The target was a bacterial HicB family protein, possibly a single domain of it. HicB proteins are known as the antitoxins of HicAB toxin–antitoxin pairs.

Target sequence: MDKRQTAVQTDKYTYRVSYSEDDKEYVGLCAEFPSLSWLDASRDKAFAGIQTLVSEVVEDMRNTGEDIPEPLSLKKYSGKFMVHIPP

Starting design, a 77-residue minibinder: SAFREEINRVHRAFYLLYERLRKRGMSPDELREFFREAFAEAFRLFMQRARSERERALVEKIIGRMFRNLMDLIAQQ

Computed backbone of the complex, before any changes:
């Protein structure tokens, strides 16, 4: 059995890439980790860089037992989860 | 580049440290002071290793953004 209970699928995180005029480079960001960024002159490399960085941070957190953020996309599906059948 | 990747990987160390200190009860003011010093040291170390104006600019951009982002995160506590 793998460690499914501790594996968070980082490909479900919300990533953004935008050009920063101040930095004159593309900035890769992840909503679940607002302090992390990856700057690169290439948009594709900024996107790949932030994904790799987040994956490595999550692995480090798993190894140290830190709480790993739940993907925001899973919270947005909680509408069905929040539907209660009253007793 | 390898230099850019090393600078960007400071995020790993600082984010993990931030989470641990926060969970141990360090206040926002204590966190700001601690990381102000930590970012100053990271800046100094990478500037010592920079071999060109381009690499010095990278240190300024990347460390500067990391600092602002982490300070914003602390402020949202």
């Amino acid at each position: 059995m793998d460690k499914r209970q501790t594996a968070v699928q980082t490909d479900k995180y919300t990533y953004r890439v935008s050009y920063s005029e101040d930095d004159k480079e593309y900035v890769g960001l992840c909503a679940e980790f607002p302090s992390l960024s990856w700057l690169d002159a290439s948009r594709d490399k900024a996107f790949a860089g932030i994904q790799t960085l987040v994956s490595e941070v999550v692995e480090d957190m798993r190894n140290t037992g830190e709480d790993i953020p739940e993907p925001l996309s899973l919270k947005k599906y909680s509408g069905k989860f929040m539907v209660h059948i009253p007793p | 580049s390898a230099f850019r990747e090393e600078i960007n990987r400071v995020h790993r160390a600082f984010y993990l440290l931030y989470e641990r200190l926060r969970k141990r009860g360090m206040s926002p003011d204590e966190l700001r002071e601690f990381f102000r010093e930590a970012f100053a040291e990271a800046f100094r170390l990478f500037m010592q290793r920079a071999r060109s104006e381009r690499e010095r600019a990278l240190v300024e951009k990347i460390i500067g953004r990391m600092f602002r982002n982490l300070m914003d995160l602390i402020a949202q506590q």

The site on the target spanned strands bearing E25, V27, W38, L39 and D40, a loop running from F33 to S37, and a helix bearing L53, E56, V57, D60 and M61. Acidic loop residues, including D23, E66 and D67, completed it. The binder met this surface with its first and third helices.

All structures and effects on binding were computed from models of the interface, not measured. Each variant was made from, and compared with, the best design so far, called the baseline. Substitutions always refer to the binder.

The first variant was R12->E, in helix 1. The arginine lay against target L53, E56 and V57 and formed salt bridges with E56 and D60. Predicted binding was essentially unchanged, and the starting design remained the baseline. The glutamate still rested on target E56 and V57, but its charge sat near the like charges of E56 and D60, and binder R9 lost its salt bridge to E56. The contacts did not explain why this cost so little.

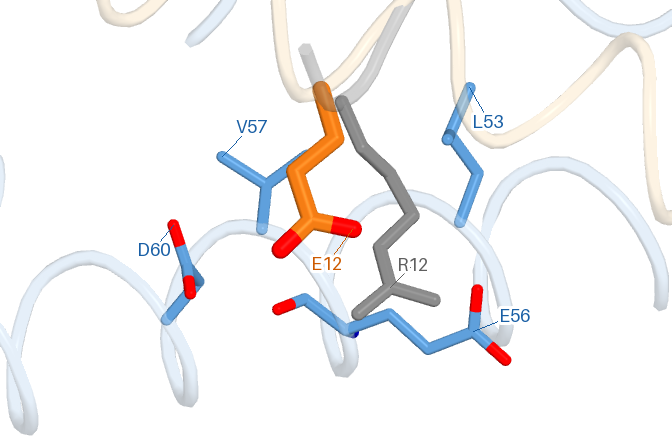
R12->E beside target L53, E56, V57 and D60, with the old side chain in gray, the new one in orange and target residues in blue. Only one of the repeated predictions is pictured each time, with dashes for its possible hydrogen bonds; the text counts only contacts that most of the models share.

H11->A shortened a helix 1 side chain that touched target L36, S37 and L53 and hydrogen-bonded to the backbone of S37. The substitution was predicted to boost binding, and this variant became the baseline. Alanine kept only the contact with target L36. Perhaps the histidine had been crowded, or its hydrogen bond had not repaid the cost of burying a polar ring.

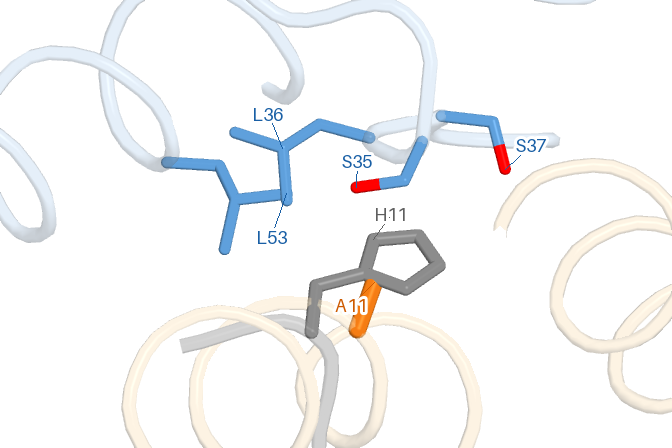
H11->A with target S35, L36, S37 and L53.

Next came R9->K, at a helix 1 residue that rested on target W38 and paired with E56. Predicted binding was reduced, and the model could not place the binder with confidence. Lysine preserves the charge but lacks arginine's flat, hydrogen-bonding end, so positive charge alone was apparently insufficient.

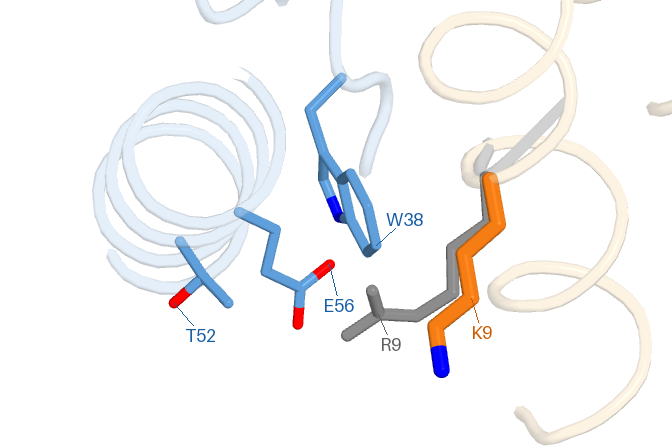
R9->K with target W38, T52 and E56.

R4->N + E5->D + N8->F altered the start of helix 1. R4 had paired with target E25 and touched D40, E5 and N8 had both leaned on W38, and N8 had hydrogen-bonded to the backbone of L39. Together they were predicted to diminish binding sharply. No reliable pose emerged, and this variant alone could not show which substitution was responsible.

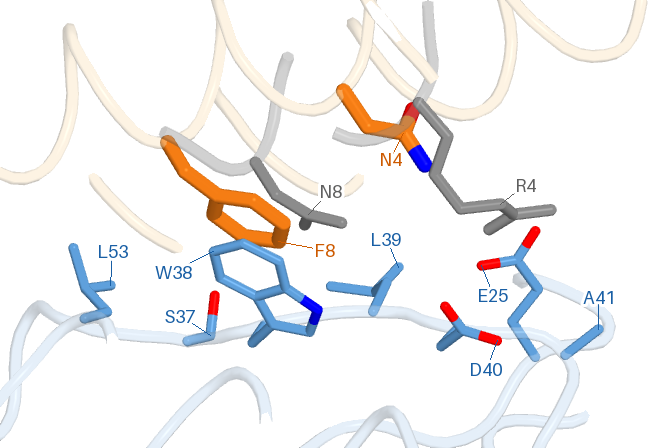
N8->F and R4->N with target E25, S37, W38, L39, D40, A41 and L53.

E19->N + L58->E + N69->Y involved both contacting helices. E19 had only grazed target E66, L58 had grazed E25, and N69 had rested on S35. Predicted binding fell steeply, and the binder's position became uncertain. A new negative charge near target E25 or a bulky ring against the loop could have hurt, but neither was tested separately.

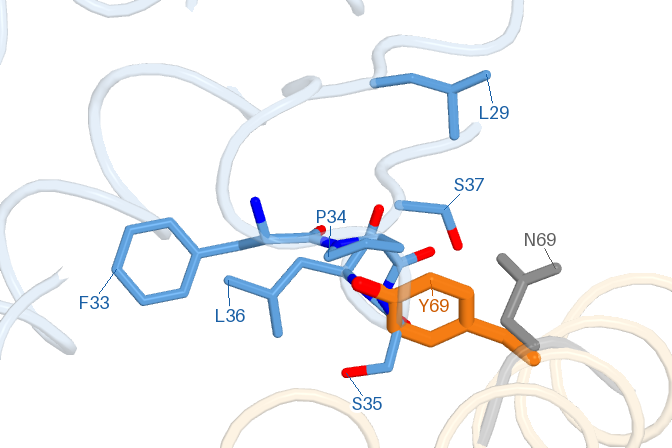
N69->Y, overlaid on the baseline pose, with target L29, F33, P34, S35, L36 and S37.

R4->N was then made alone, removing the arginine that met target E25 and D40. Predicted binding stayed about level, so the baseline was retained. The asparagine hydrogen-bonded to the backbone of target L39, which may have offset the lost salt bridge, and binder L73 settled onto target S35. The earlier loss with R4->N + E5->D + N8->F therefore probably required at least one of the other two substitutions.

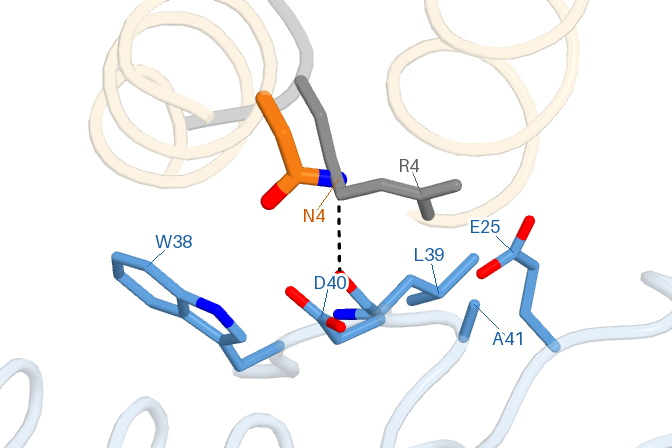
R4->N with target E25, W38, L39, D40 and A41.

A11->I enlarged the alanine that sat against target L36. This was predicted to diminish binding greatly, and no dependable pose was found. Since histidine had also fared worse than alanine, the likely lesson was limited room: even a hydrophobic side chain can hurt beside a leucine if it holds the helix away.

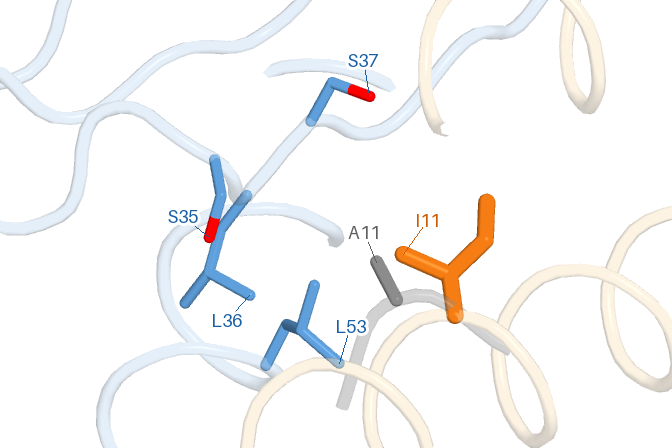
A11->I, overlaid on the baseline pose, with target S35, L36, S37 and L53.

R9->L put a purely hydrophobic residue in place of the arginine spanning target W38 and E56. Predicted binding was much reduced, with no trustworthy placement of the binder. Leucine could in principle lie against tryptophan, but it offers a carboxylate no partner, which may explain why it did worse than lysine.

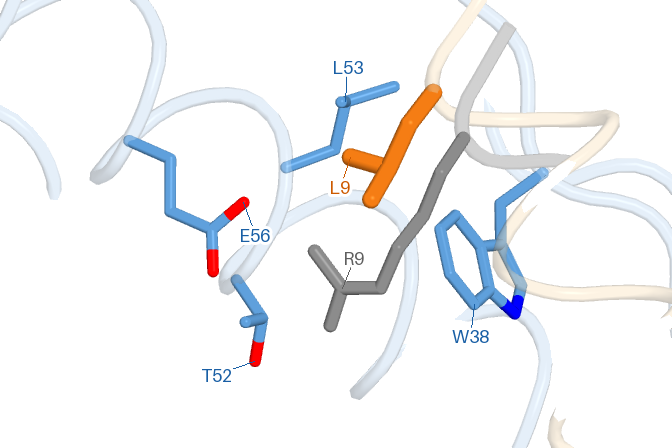
R9->L with target W38, T52, L53 and E56.

In helix 3, L73->D replaced a leucine that made only glancing contact with target S35. The substitution was predicted to diminish binding. The aspartate merely brushed target P34. A carboxylate is costly to strip of water, and it probably gained nothing in return from this uncharged stretch of loop.

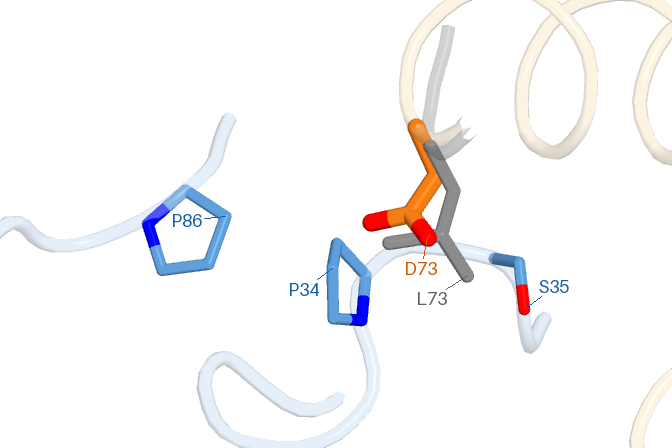
L73->D with target P34, S35 and P86.

R65->L changed a helix 3 arginine that lay across target V27, S37 and L39 and formed a salt bridge with D23. Predicted binding dropped heavily, and the model settled on no clear pose. Arginine seemed to do two jobs here, covering the strand surface with its long stem and meeting the aspartate with its tip. Leucine has neither that reach nor that charge.

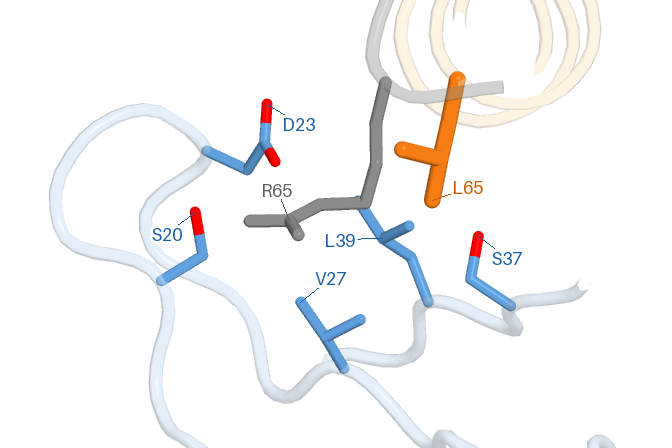
R65->L with target S20, D23, V27, S37 and L39.

R4->M returned to the arginine beside target E25 and D40. A large reduction in binding was predicted, and the pose was unresolved. Methionine is long and flexible like arginine, but it cannot donate a hydrogen bond. Given that asparagine had been tolerated, polar bonding appeared to matter more than length or charge.

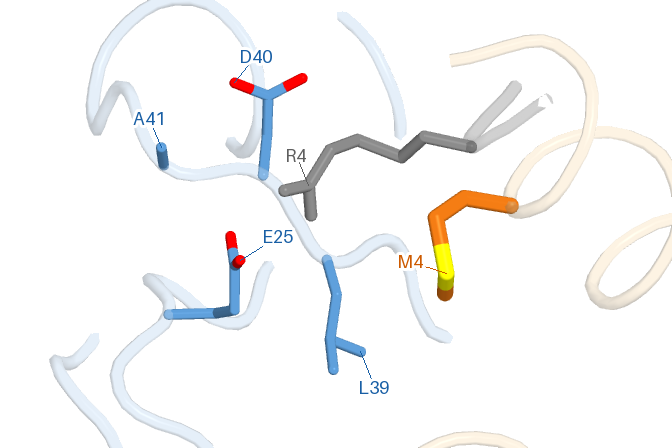
R4->M with target E25, L39, D40 and A41.

N8->Y + R65->H + L73->F introduced rings at three positions. N8 had engaged target W38 and the L39 backbone, R65 had joined D23 while covering V27, S37 and L39, and L73 had skimmed S35. Predicted binding was reduced, and the arrangement of the complex was uncertain. Lost polar contacts or added bulk were plausible causes, though no single substitution could be blamed.

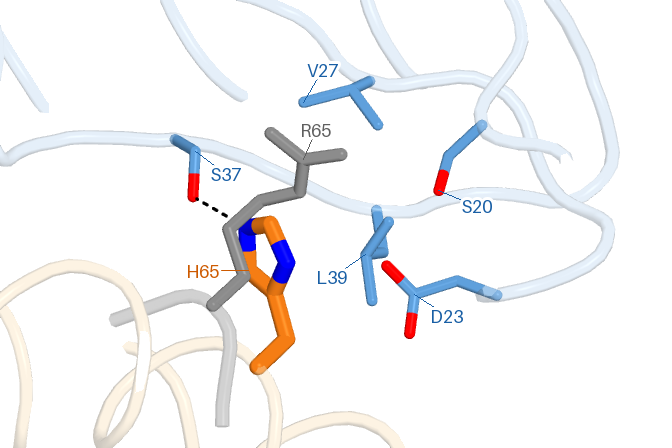
R65->H with target S20, D23, V27, S37 and L39.

With R4->Y, an aromatic residue replaced the arginine that paired with target E25 and touched D40. Predicted binding was far weaker, and no convincing pose was obtained. Tyrosine can donate a hydrogen bond, but its hydroxyl sits at the end of a rigid ring, which may have been unable to aim it where arginine or asparagine had bonded.

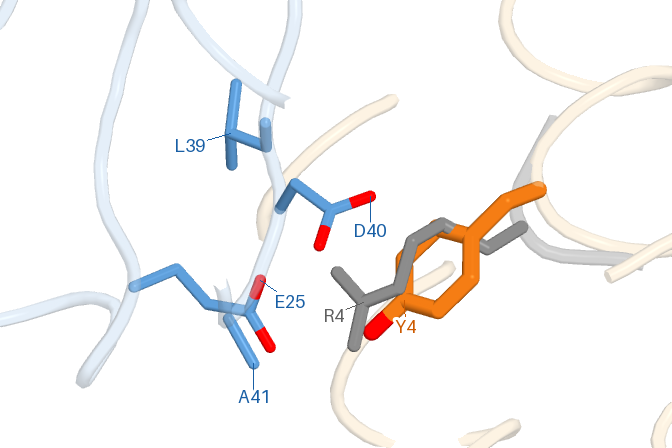
R4->Y, overlaid on the baseline pose, with target E25, L39, D40 and A41.

K23->I, further along helix 1, replaced a lysine that formed a salt bridge with target D67 in this baseline. It was predicted to diminish binding severely, leaving the binder without a well-defined position. The lysine had paired with target E66 in the starting design, so a flexible positive side chain probably helped tether the helix to this acidic loop.

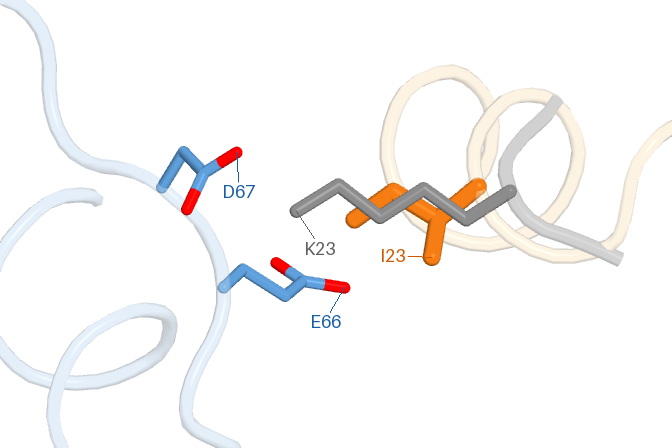
K23->I, overlaid on the baseline pose, with target E66 and D67.

N8->M exchanged the asparagine that rested on target W38 and hydrogen-bonded to the L39 backbone. Predicted binding was greatly reduced, and the model gave no firm pose. Backbone groups along a strand edge need polar partners when covered, and methionine probably could not stand in for the amide.

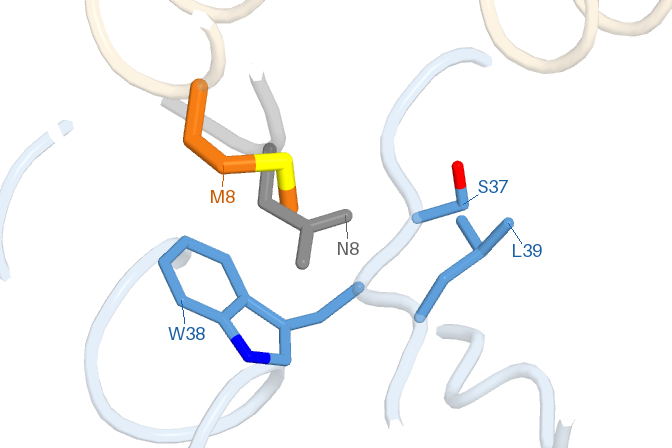
N8->M with target S37, W38 and L39.

L73->V trimmed the helix 3 leucine that lightly touched target S35. Predicted binding was greatly improved, and this variant became the baseline, carrying H11->A with it. Valine nestled against both target P34 and S35. Its compact, nonpolar shape apparently fitted the loop better than the longer leucine or the charged aspartate.

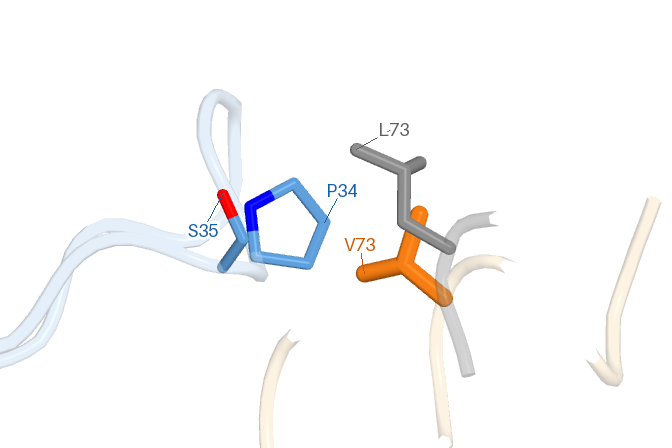
L73->V with target P34 and S35.

M66->L changed a helix 3 residue that only just reached target S37. This was predicted to boost binding, and it was carried forward. Leucine itself only brushed target S35 and S37, but binder N69 gained hydrogen bonds to S37 and the S35 backbone, while binder Y15 lost contact with target L36. The benefit may have been indirect, through a small shift in how the helix sat.

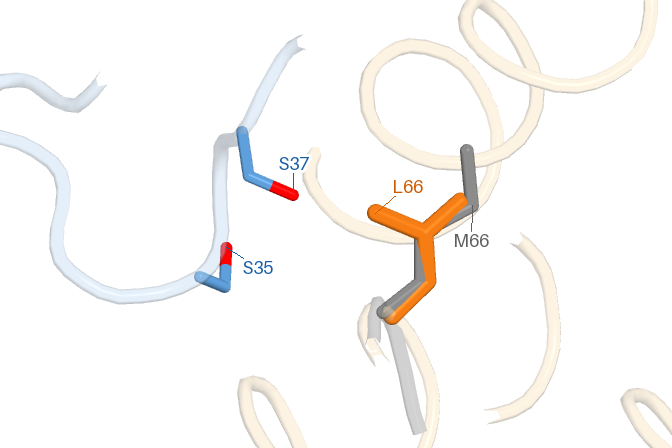
M66->L with target S35 and S37.

R9->Q + V10->L + L66->Q followed. R9 had met target W38 and E56, V10 had no consistent target contact, and L66 had skimmed S35 and S37. Predicted binding was improved, making this the new baseline. Q9 stayed on target W38 and hydrogen-bonded to E56, L10 made no lasting contact, and Q66 grazed S37. Binder R12 regained contact with target L53, while N69 lost its new hydrogen bonds. No one substitution could take the credit, but position 9 evidently did not need a charge in this setting.

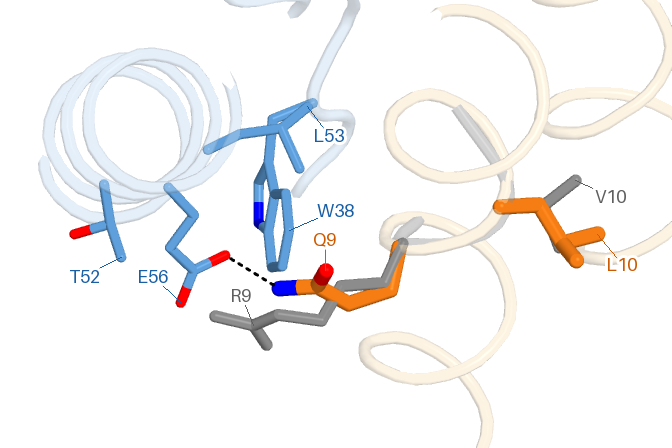
R9->Q and V10->L with target W38, T52, L53 and E56.

N8->F, made alone, replaced the asparagine engaging target W38 and the L39 backbone. Predicted binding was sharply reduced, so the baseline stood. The ring lay against target S37, W38 and L39, but the hydrogen bond was gone. Binder R4, Q9 and Y15 also lost their contacts with target D40, W38 and V57, respectively. As with methionine, nonpolar bulk seemed a poor trade for the amide, and here it may have displaced helix 1.

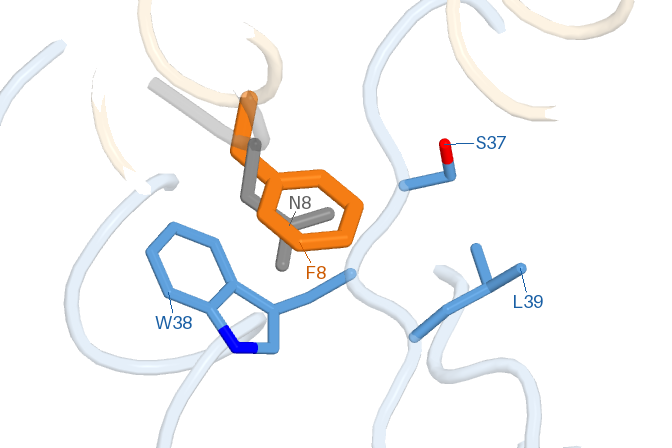
N8->F with target S37, W38 and L39.

The best design overall differed from the start by R9->Q + V10->L + H11->A + M66->Q + L73->V. Its predicted binding was greatly improved, and its interface was modelled with confidence.

Final design: SAFREEINQLARAFYLLYERLRKRGMSPDELREFFREAFAEAFRLFMQRARSERERALVEKIIGRQFRNLMDVIAQQ

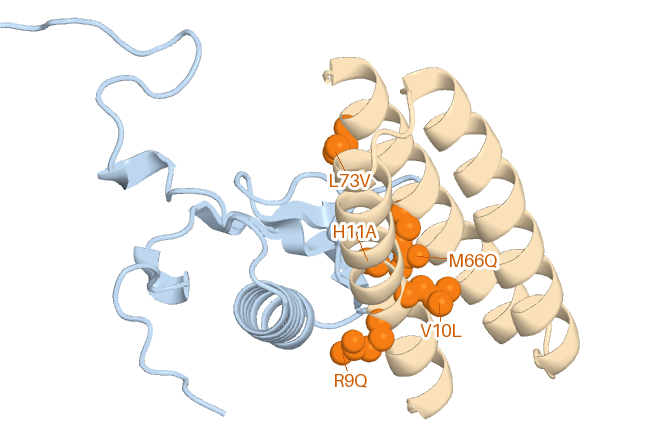
The final complex, with the target in pale blue, the binder in pale orange and side chains that differ from the start as orange spheres.

For this target, the predictions favored polar side chains along the strand edge: asparagine at binder position 8 for the target L39 backbone, and arginine or asparagine at position 4. Position 9 did best with arginine or, alongside other substitutions, glutamine, each spanning target W38 and E56. Positive residues were favored at binder positions 23 and 65, facing target E66 or D67 and target D23, respectively. Against the target's loop, small nonpolar residues were preferred: alanine at position 11 and valine at 73.

Binder R12, Y15 and L16 covered the target helix, although R12 tolerated charge reversal and the other two were never varied. The predictions argued against hydrophobic replacements at positions 4, 8, 9, 23 and 65, lysine at 9, bulk at 11 and a negative charge at 73.